Engineer: An arginine juts from a helix at this site, with two methionines nearby. The target is a bacterial HTH arsR-type domain-containing protein: MAPREHAHPALCDVELVTVLSALAEPTRLRIVRMLAAMEGERAWKDIDLPIAQSTLSHHLKILRNAGLVHNRSEGTRCFISLRDDELESRFPGLLESVLSCGDGLAPEGTRDA

The starting minibinder has 80 residues: GLSMREAYELMLEKLAEKGLEFSDATMNRVREVYERYKREGKSVKAFLNAAFFIMVEEIRSSRPYREFARVMKEVNRAAQ

In silico complex, binder last:
Amino acid sequence: MAPREHAHPALCDVELVTVLSALAEPTRLRIVRMLAAMEGERAWKDIDLPIAQSTLSHHLKILRNAGLVHNRSEGTRCFISLRDDELESRFPGLLESVLSCGDGLAPEGTRDA
Amino acid sequence: GLSMREAYELMLEKLAEKGLEFSDATMNRVREVYERYKREGKSVKAFLNAAFFIMVEEIRSSRPYREFARVMKEVNRAAQ
């Protein structure tokens, strides 16, 4: 059970709009925030959101194809990690800016209060 | 590594050290998740992930977010 090499693009081949499109969904943004704050790999089972497993798998595939995460398989267990060093090299400052904002790109009604 | 109780208590201590305050409603939801996950035998990492998702909703600006993220990183590292 090897990682799917064809599913992890080289970041030099990833366009900014692809990364931004992957982050423009609340669940995917939450996953990326958690991975950035919680250093290291996470077992898939420890990504505990109130969504179906197939929905989680779909979101992780989108994040993987955008170059944001790396999936590693070990037997029947799947692990996910943020490609943070590579993303910082390719898009300096991008993740910190996006992740330190409120709930994504939409302004909150009380943000300016 | 830490037990879930130890991780939960360390998280609360670190949040207080940084002056990070959350509403009673938010902290009640975190406690309810703690009690449920402990009962269900979920991993400490699963608890910390769920707590992060609940608390981050209350953070509105980058400075408190960076402090919060640092706390959660420290607790996660200690729990390993």

Analyst: Every structure and binding outcome here is a computer prediction, not a measurement.

Engineer: Binder Asn76, in helix 4, touches target Met38 and hydrogen-bonds to target Arg42. Does Asn76 to Gln leave binding intact?

Analyst: Yes, and predicted binding improves, making this the current lead. Gln76 keeps Met38 but loses the hydrogen bond, so its contacts don't explain the gain.

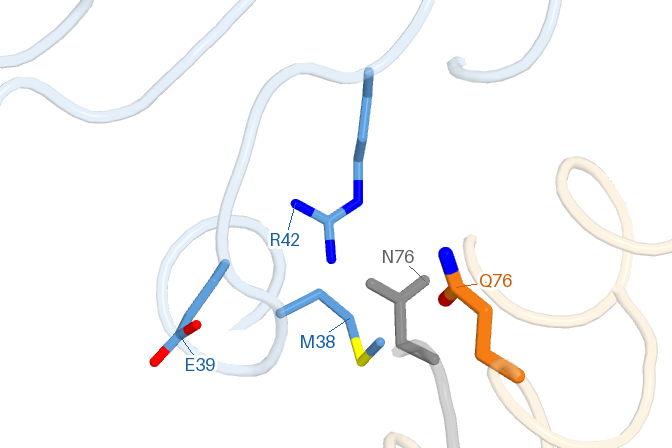
Asn76 to Gln, old side chain gray and new orange, with target Met38, Glu39 and Arg42 in blue. These views use one predicted model apiece and draw its polar contacts as dashes; the description keeps to bonds found in a majority of the models.

Engineer: Binder Asn49, in helix 3, touches target Met34 and bonds to Arg42 and the Asp46 backbone. Binder loop residue Ser62 meets target Ser100. True or false: Asn49 to Asp with Ser62 to Asp costs binding.

Analyst: False; modelled binding rises, and both stay. Asp49 forms a salt bridge with target Arg42, and Asp62 hydrogen-bonds to Ser100. Charge pairing plausibly helps, though neither substitution is isolated.

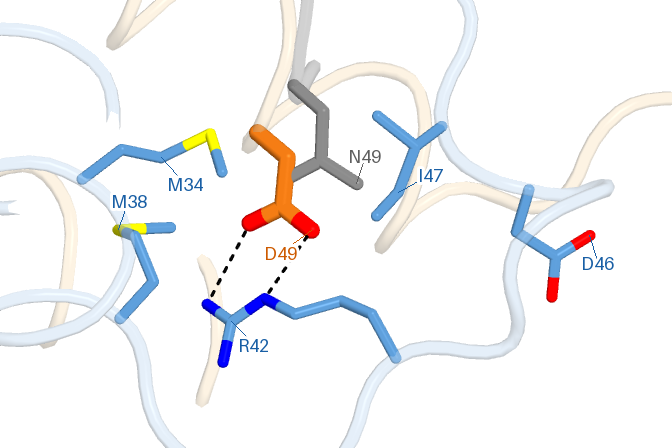
Asn49 to Asp, with target Met34, Arg42 and Asp46.

Engineer: Binder Lys42, in a loop, and Ala46, in helix 3, graze target Asp48 and Asp46 respectively. Up, down or flat after Lys42 to Tyr and Ala46 to Val?

Analyst: Down, by prediction, so both are dropped. Each packs against its aspartate, and Tyr42 adds a hydrogen bond, but contacts lost elsewhere may outweigh that.

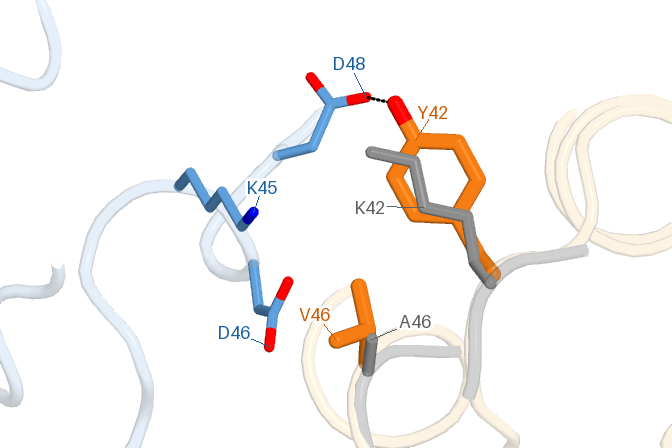
Lys42 to Tyr and Ala46 to Val, with target Asp46 and Asp48.

Engineer: Binder loop residue Glu21 has no lasting contact with the target. Does binding survive Glu21 to Arg?

Analyst: Yes, it is predicted to improve, and Arg21 joins the current lead. It makes no lasting contact either, leaving the gain unexplained.

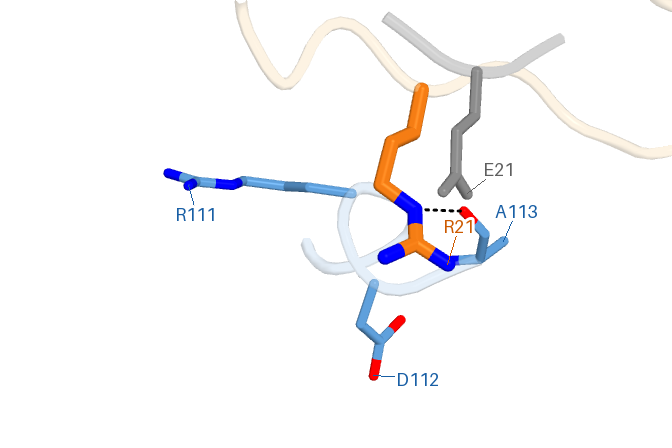
Glu21 to Arg, with target Arg111, Asp112 and Ala113.

Engineer: Binder Asp49 pairs with target Arg42, while binder loop residue Arg60 contacts target Leu105 and the Ala106 backbone. True or false: Asp49 to Asn with Arg60 to Lys costs binding.

Analyst: True, computed binding falls, and neither stays. Asn49 trades the salt bridge for a bond to target Asp46's backbone, and Lys60 only brushes target Cys101 and Asp103. Either loss could matter.

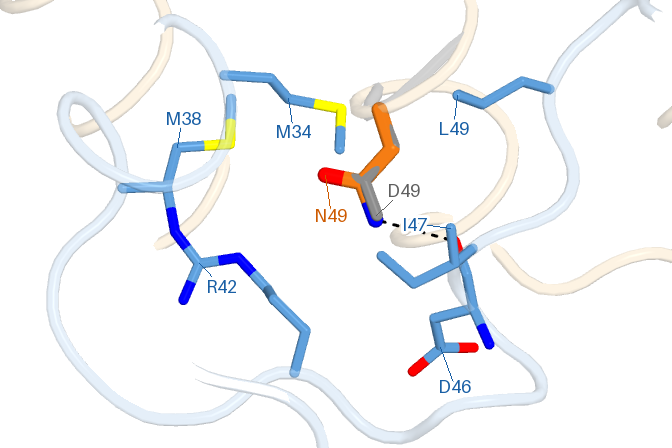
Asp49 to Asn near target Met34, Arg42 and Asp46, with the old binder overlaid on the new pose.

Engineer: Binder Phe53, in helix 3, nestles among target Thr27, Arg30, Leu49, Pro50 and Ile51; binder Arg21 has no steady partner. Up, down or flat after Arg21 to Tyr and Phe53 to Asn?

Analyst: Far down in the prediction, and both are discarded. No reliable bound arrangement emerges. Small, polar asparagine probably cannot replace the ring's packing, though two residues change together.

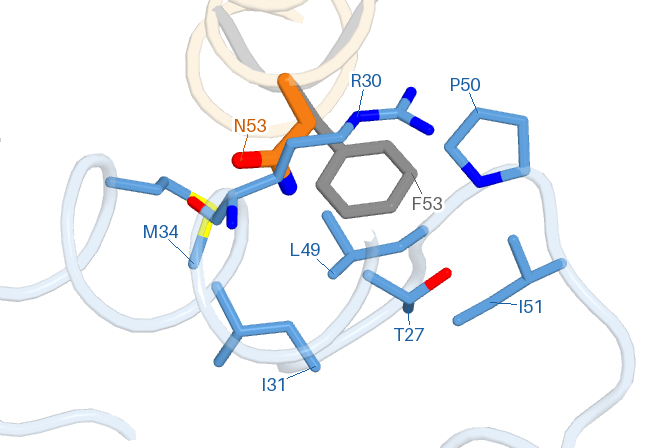
Phe53 to Asn, overlaid on the earlier pose, with target Thr27, Arg30, Leu49 and Pro50.

Engineer: Binder Tyr37, in helix 2, rests on target Asp48 and bonds to its backbone. Does Tyr37 to Trp, with Phe53 to Val in that same pocket as before, leave binding intact?

Analyst: No, predicted binding suffers badly, so the current lead stands. Trp37 loses the hydrogen bond, and Val53 reaches only target Arg30, Met34 and Leu49. An underfilled pocket may contribute.

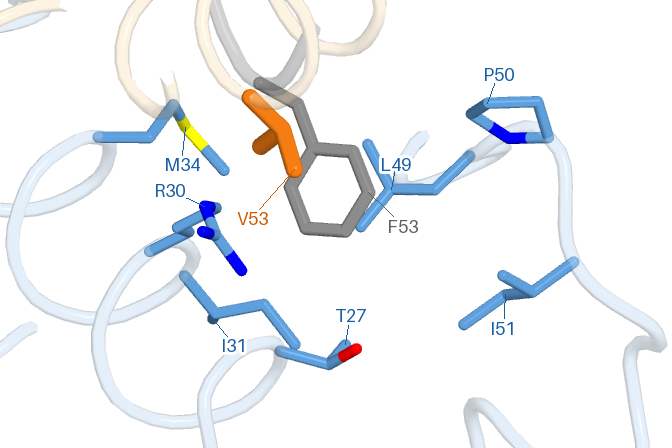
Phe53 to Val, with target Arg30, Met34 and Leu49.

Engineer: Binder Tyr65, in helix 4, lies against target Arg33, Leu99 and Ser100, bonding to Arg33's backbone. True or false: Tyr65 to His costs binding.

Analyst: True, the modelled loss is large, and tyrosine stays. This design cannot be placed with confidence. Histidine is probably too short and polar for that patch.

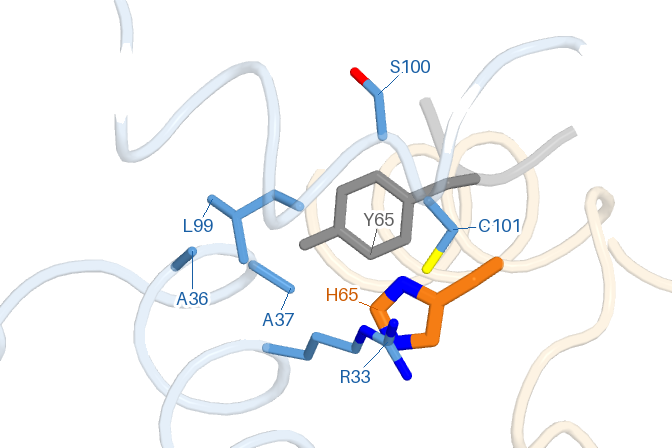
Tyr65 to His, with target Arg33, Leu99 and Ser100.

Engineer: Binder Asp62 touches target Ser100 and bonds to the Cys101 backbone. Up, down or flat after Asp62 to Phe?

Analyst: Predicted binding goes down, so aspartate remains. Phe62 contacts target Ser100 and Ala113 but loses the Cys101 bond. This loop may prefer a small polar residue.

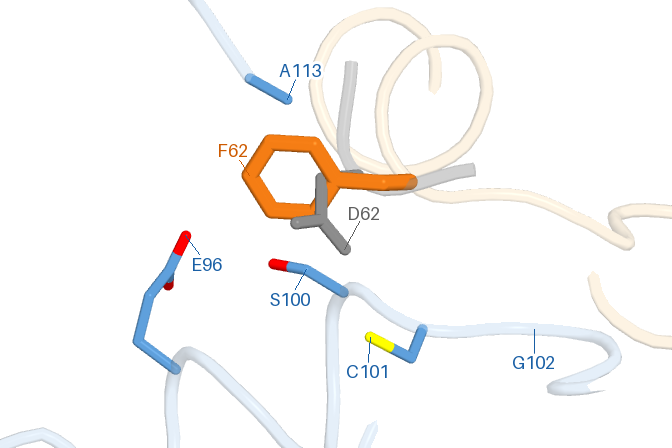
Asp62 to Phe, with target Ser100, Cys101 and Ala113.

Engineer: Binder Ala50, in helix 3, skims target Asp48, Leu49 and Pro50. Does Ala50 to Tyr preserve binding?

Analyst: Yes, computed binding is essentially untouched, and the current lead is unchanged. Tyr50 packs against all three, so extra contact need not bring a gain.

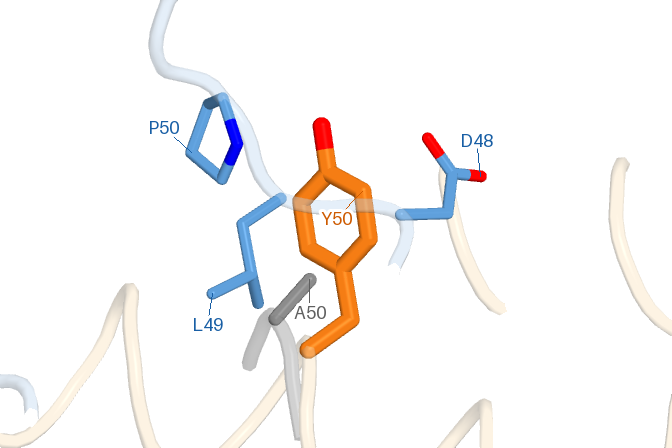
Ala50 to Tyr, with target Asp48, Leu49 and Pro50.

Engineer: Binder Phe53 and Glu57, in helix 3, both touch target Arg30, Glu57 through a salt bridge. True or false: Phe53 to Gln with Glu57 to Gln costs binding.

Analyst: True, predicted binding drops sharply, and neither is kept. No trustworthy pose remains. Removing both ring and charge probably undermines the grip around Arg30.

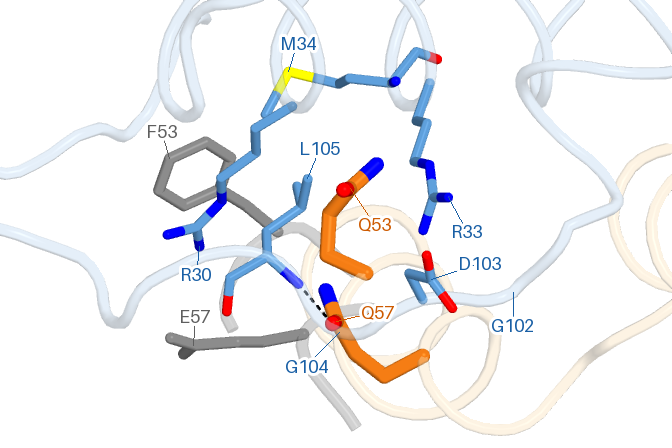
Phe53 to Gln and Glu57 to Gln, with target Arg30, Arg33 and Met34.

Engineer: Binder Met72, in helix 4, leans on target Met38. Up, down or flat after Met72 to Leu?

Analyst: Down in the model, so methionine stays. Leu72 still touches Met38, but its branched side chain may fit less well than a flexible one.

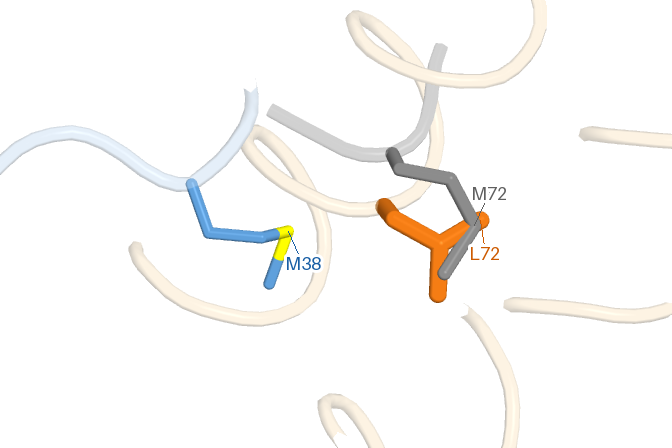
Met72 to Leu, with target Met38.

Engineer: Binder Tyr37 still bonds to target Asp48's backbone, and binder Arg60 to target Ala106's. Does Tyr37 to Phe with Arg60 to Lys leave binding intact?

Analyst: Yes, predicted binding improves, and both carry forward. Both bonds vanish, but Phe37 keeps its packing and binder Arg36 gains a salt bridge to Asp48, which may compensate. Lys60 also appears in the weaker Asn49 design, hinting that losing Asp49 is the trouble there.

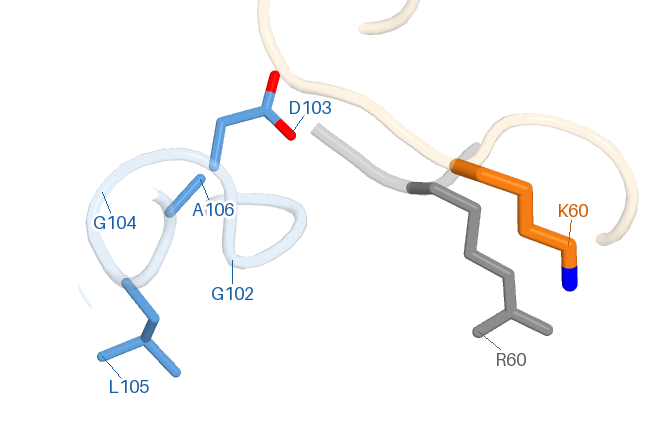
Arg60 to Lys, with target Asp103, Leu105 and Ala106.

Engineer: Binder Asp49 pairs with target Arg42, and binder Arg77, in helix 4, with target Glu39. True or false: Asp49 to Trp with Arg77 to His costs binding.

Analyst: True, the computed loss is large, and both are rejected. Trp49 packs widely, including against target Met34, Leu35 and Met38, while His77 has no steady partner. That packing apparently cannot repay two lost salt bridges.

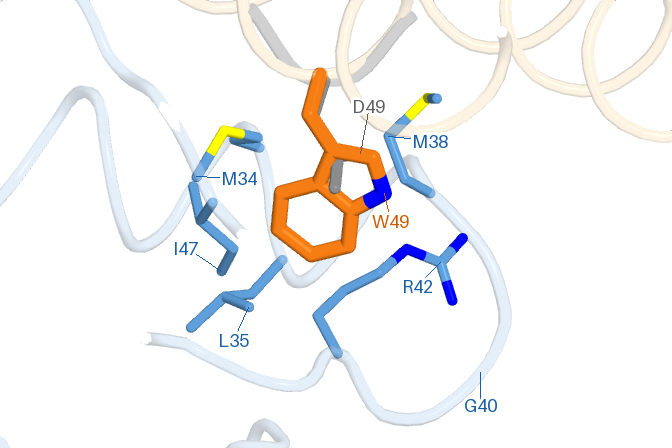
Asp49 to Trp, with target Met34, Leu35, Met38 and Arg42.

Engineer: Binder Ile54, in helix 3, sits against target Pro50. Up, down or flat after Ile54 to Lys?

Analyst: Far down, as modelled, so isoleucine remains. Lys54 hardly reaches Pro50, the binder shifts, and its Phe53 loses target Pro50 and Ile51. A charge probably suits this nonpolar spot poorly.

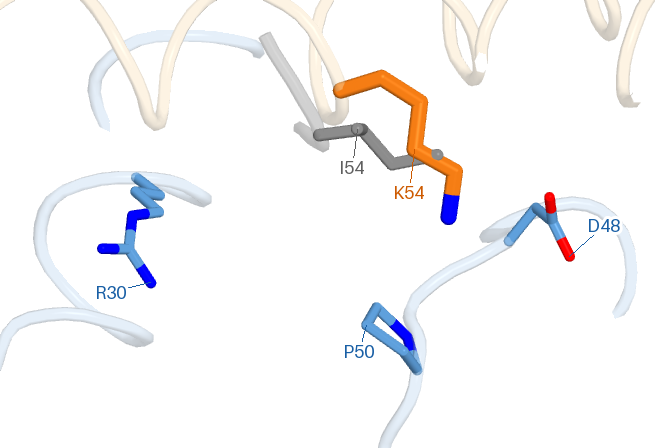
Ile54 to Lys, with target Arg30, Asp48 and Pro50.

Engineer: Binder Val56, in helix 3, grazes target Arg30 and Arg33; binder Lys73, in helix 4, touches target Glu39. Does binding withstand Val56 to Ser with Lys73 to Arg?

Analyst: Yes, it is predicted to strengthen, and this becomes the current lead. Ser56 hydrogen-bonds to Arg30, Arg73 bonds to target Ala37's backbone, and binder Arg66 pairs with target Glu96. These polar links may share the credit.

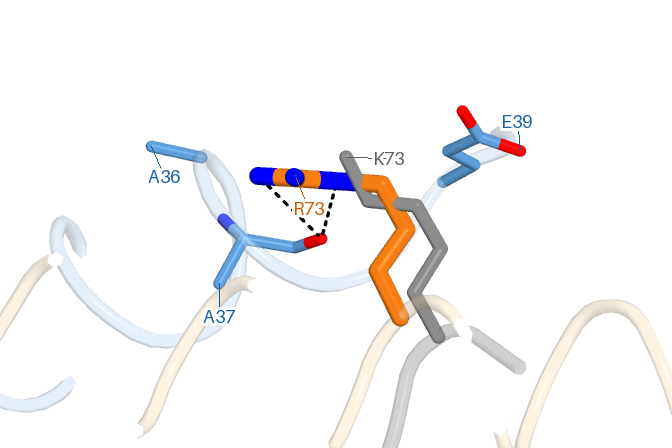
Lys73 to Arg, with target Ala36, Ala37 and Glu39.

Engineer: Binder Phe37 touches target Asp48, and binder Glu57 touches target Arg30. True or false: Phe37 to Trp with Glu57 to Lys costs binding.

Analyst: True, predicted binding falls steeply, and neither stays. Both keep their neighbours, but binder Arg36 loses its salt bridge and binder Ser56 its hydrogen bond. Lysine may repel Arg30, and tryptophan may crowd Asp48.

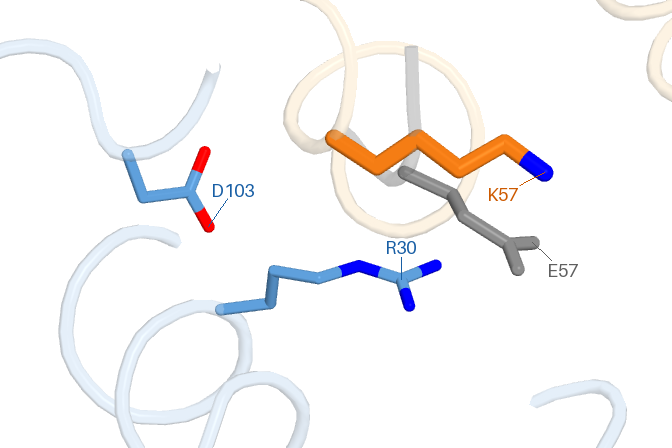
Glu57 to Lys, with target Arg30 and Asp103.

Engineer: Which design is best overall?

Analyst: The one combining Arg21, Phe37, Asp49, Ser56, Lys60, Asp62, Arg73 and Gln76, predicted to bind far better than the start: GLSMREAYELMLEKLAEKGLRFSDATMNRVREVYERFKREGKSVKAFLDAAFFIMSEEIKSDRPYREFARVMREVQRAAQ

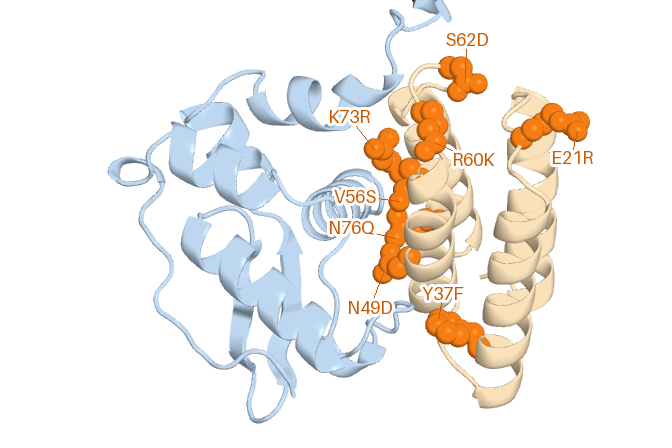
The final complex, target pale blue and binder pale orange, with side chains that differ from the start as orange spheres.

Engineer: What does this target want from a binder?

Analyst: The predictions favor a nonpolar centre: binder Phe53 between target Arg30 and the Leu49 to Ile51 loop, Ile54 on target Pro50, Tyr65 against target Arg33 and Leu99, and Met72 on target Met38. Binder Phe52 covers target Met34 and Met38, though no design varies it.

Around that, they favor complementary polar groups: binder Asp49 for target Arg42, Ser56 and Glu57 near target Arg30, Arg36 beside Phe37 for target Asp48, and Arg73, Gln76 and Arg77 around target Glu39. Much of this, like the case for Phe53, rests on paired substitutions.

On the binder, they disfavor shrinking Phe53 or Tyr65, lysine at 54, phenylalanine at 62 and leucine at 72. Less certainly, they disfavor tryptophan at 37, lysine at 57 and trading salt bridges for bulk.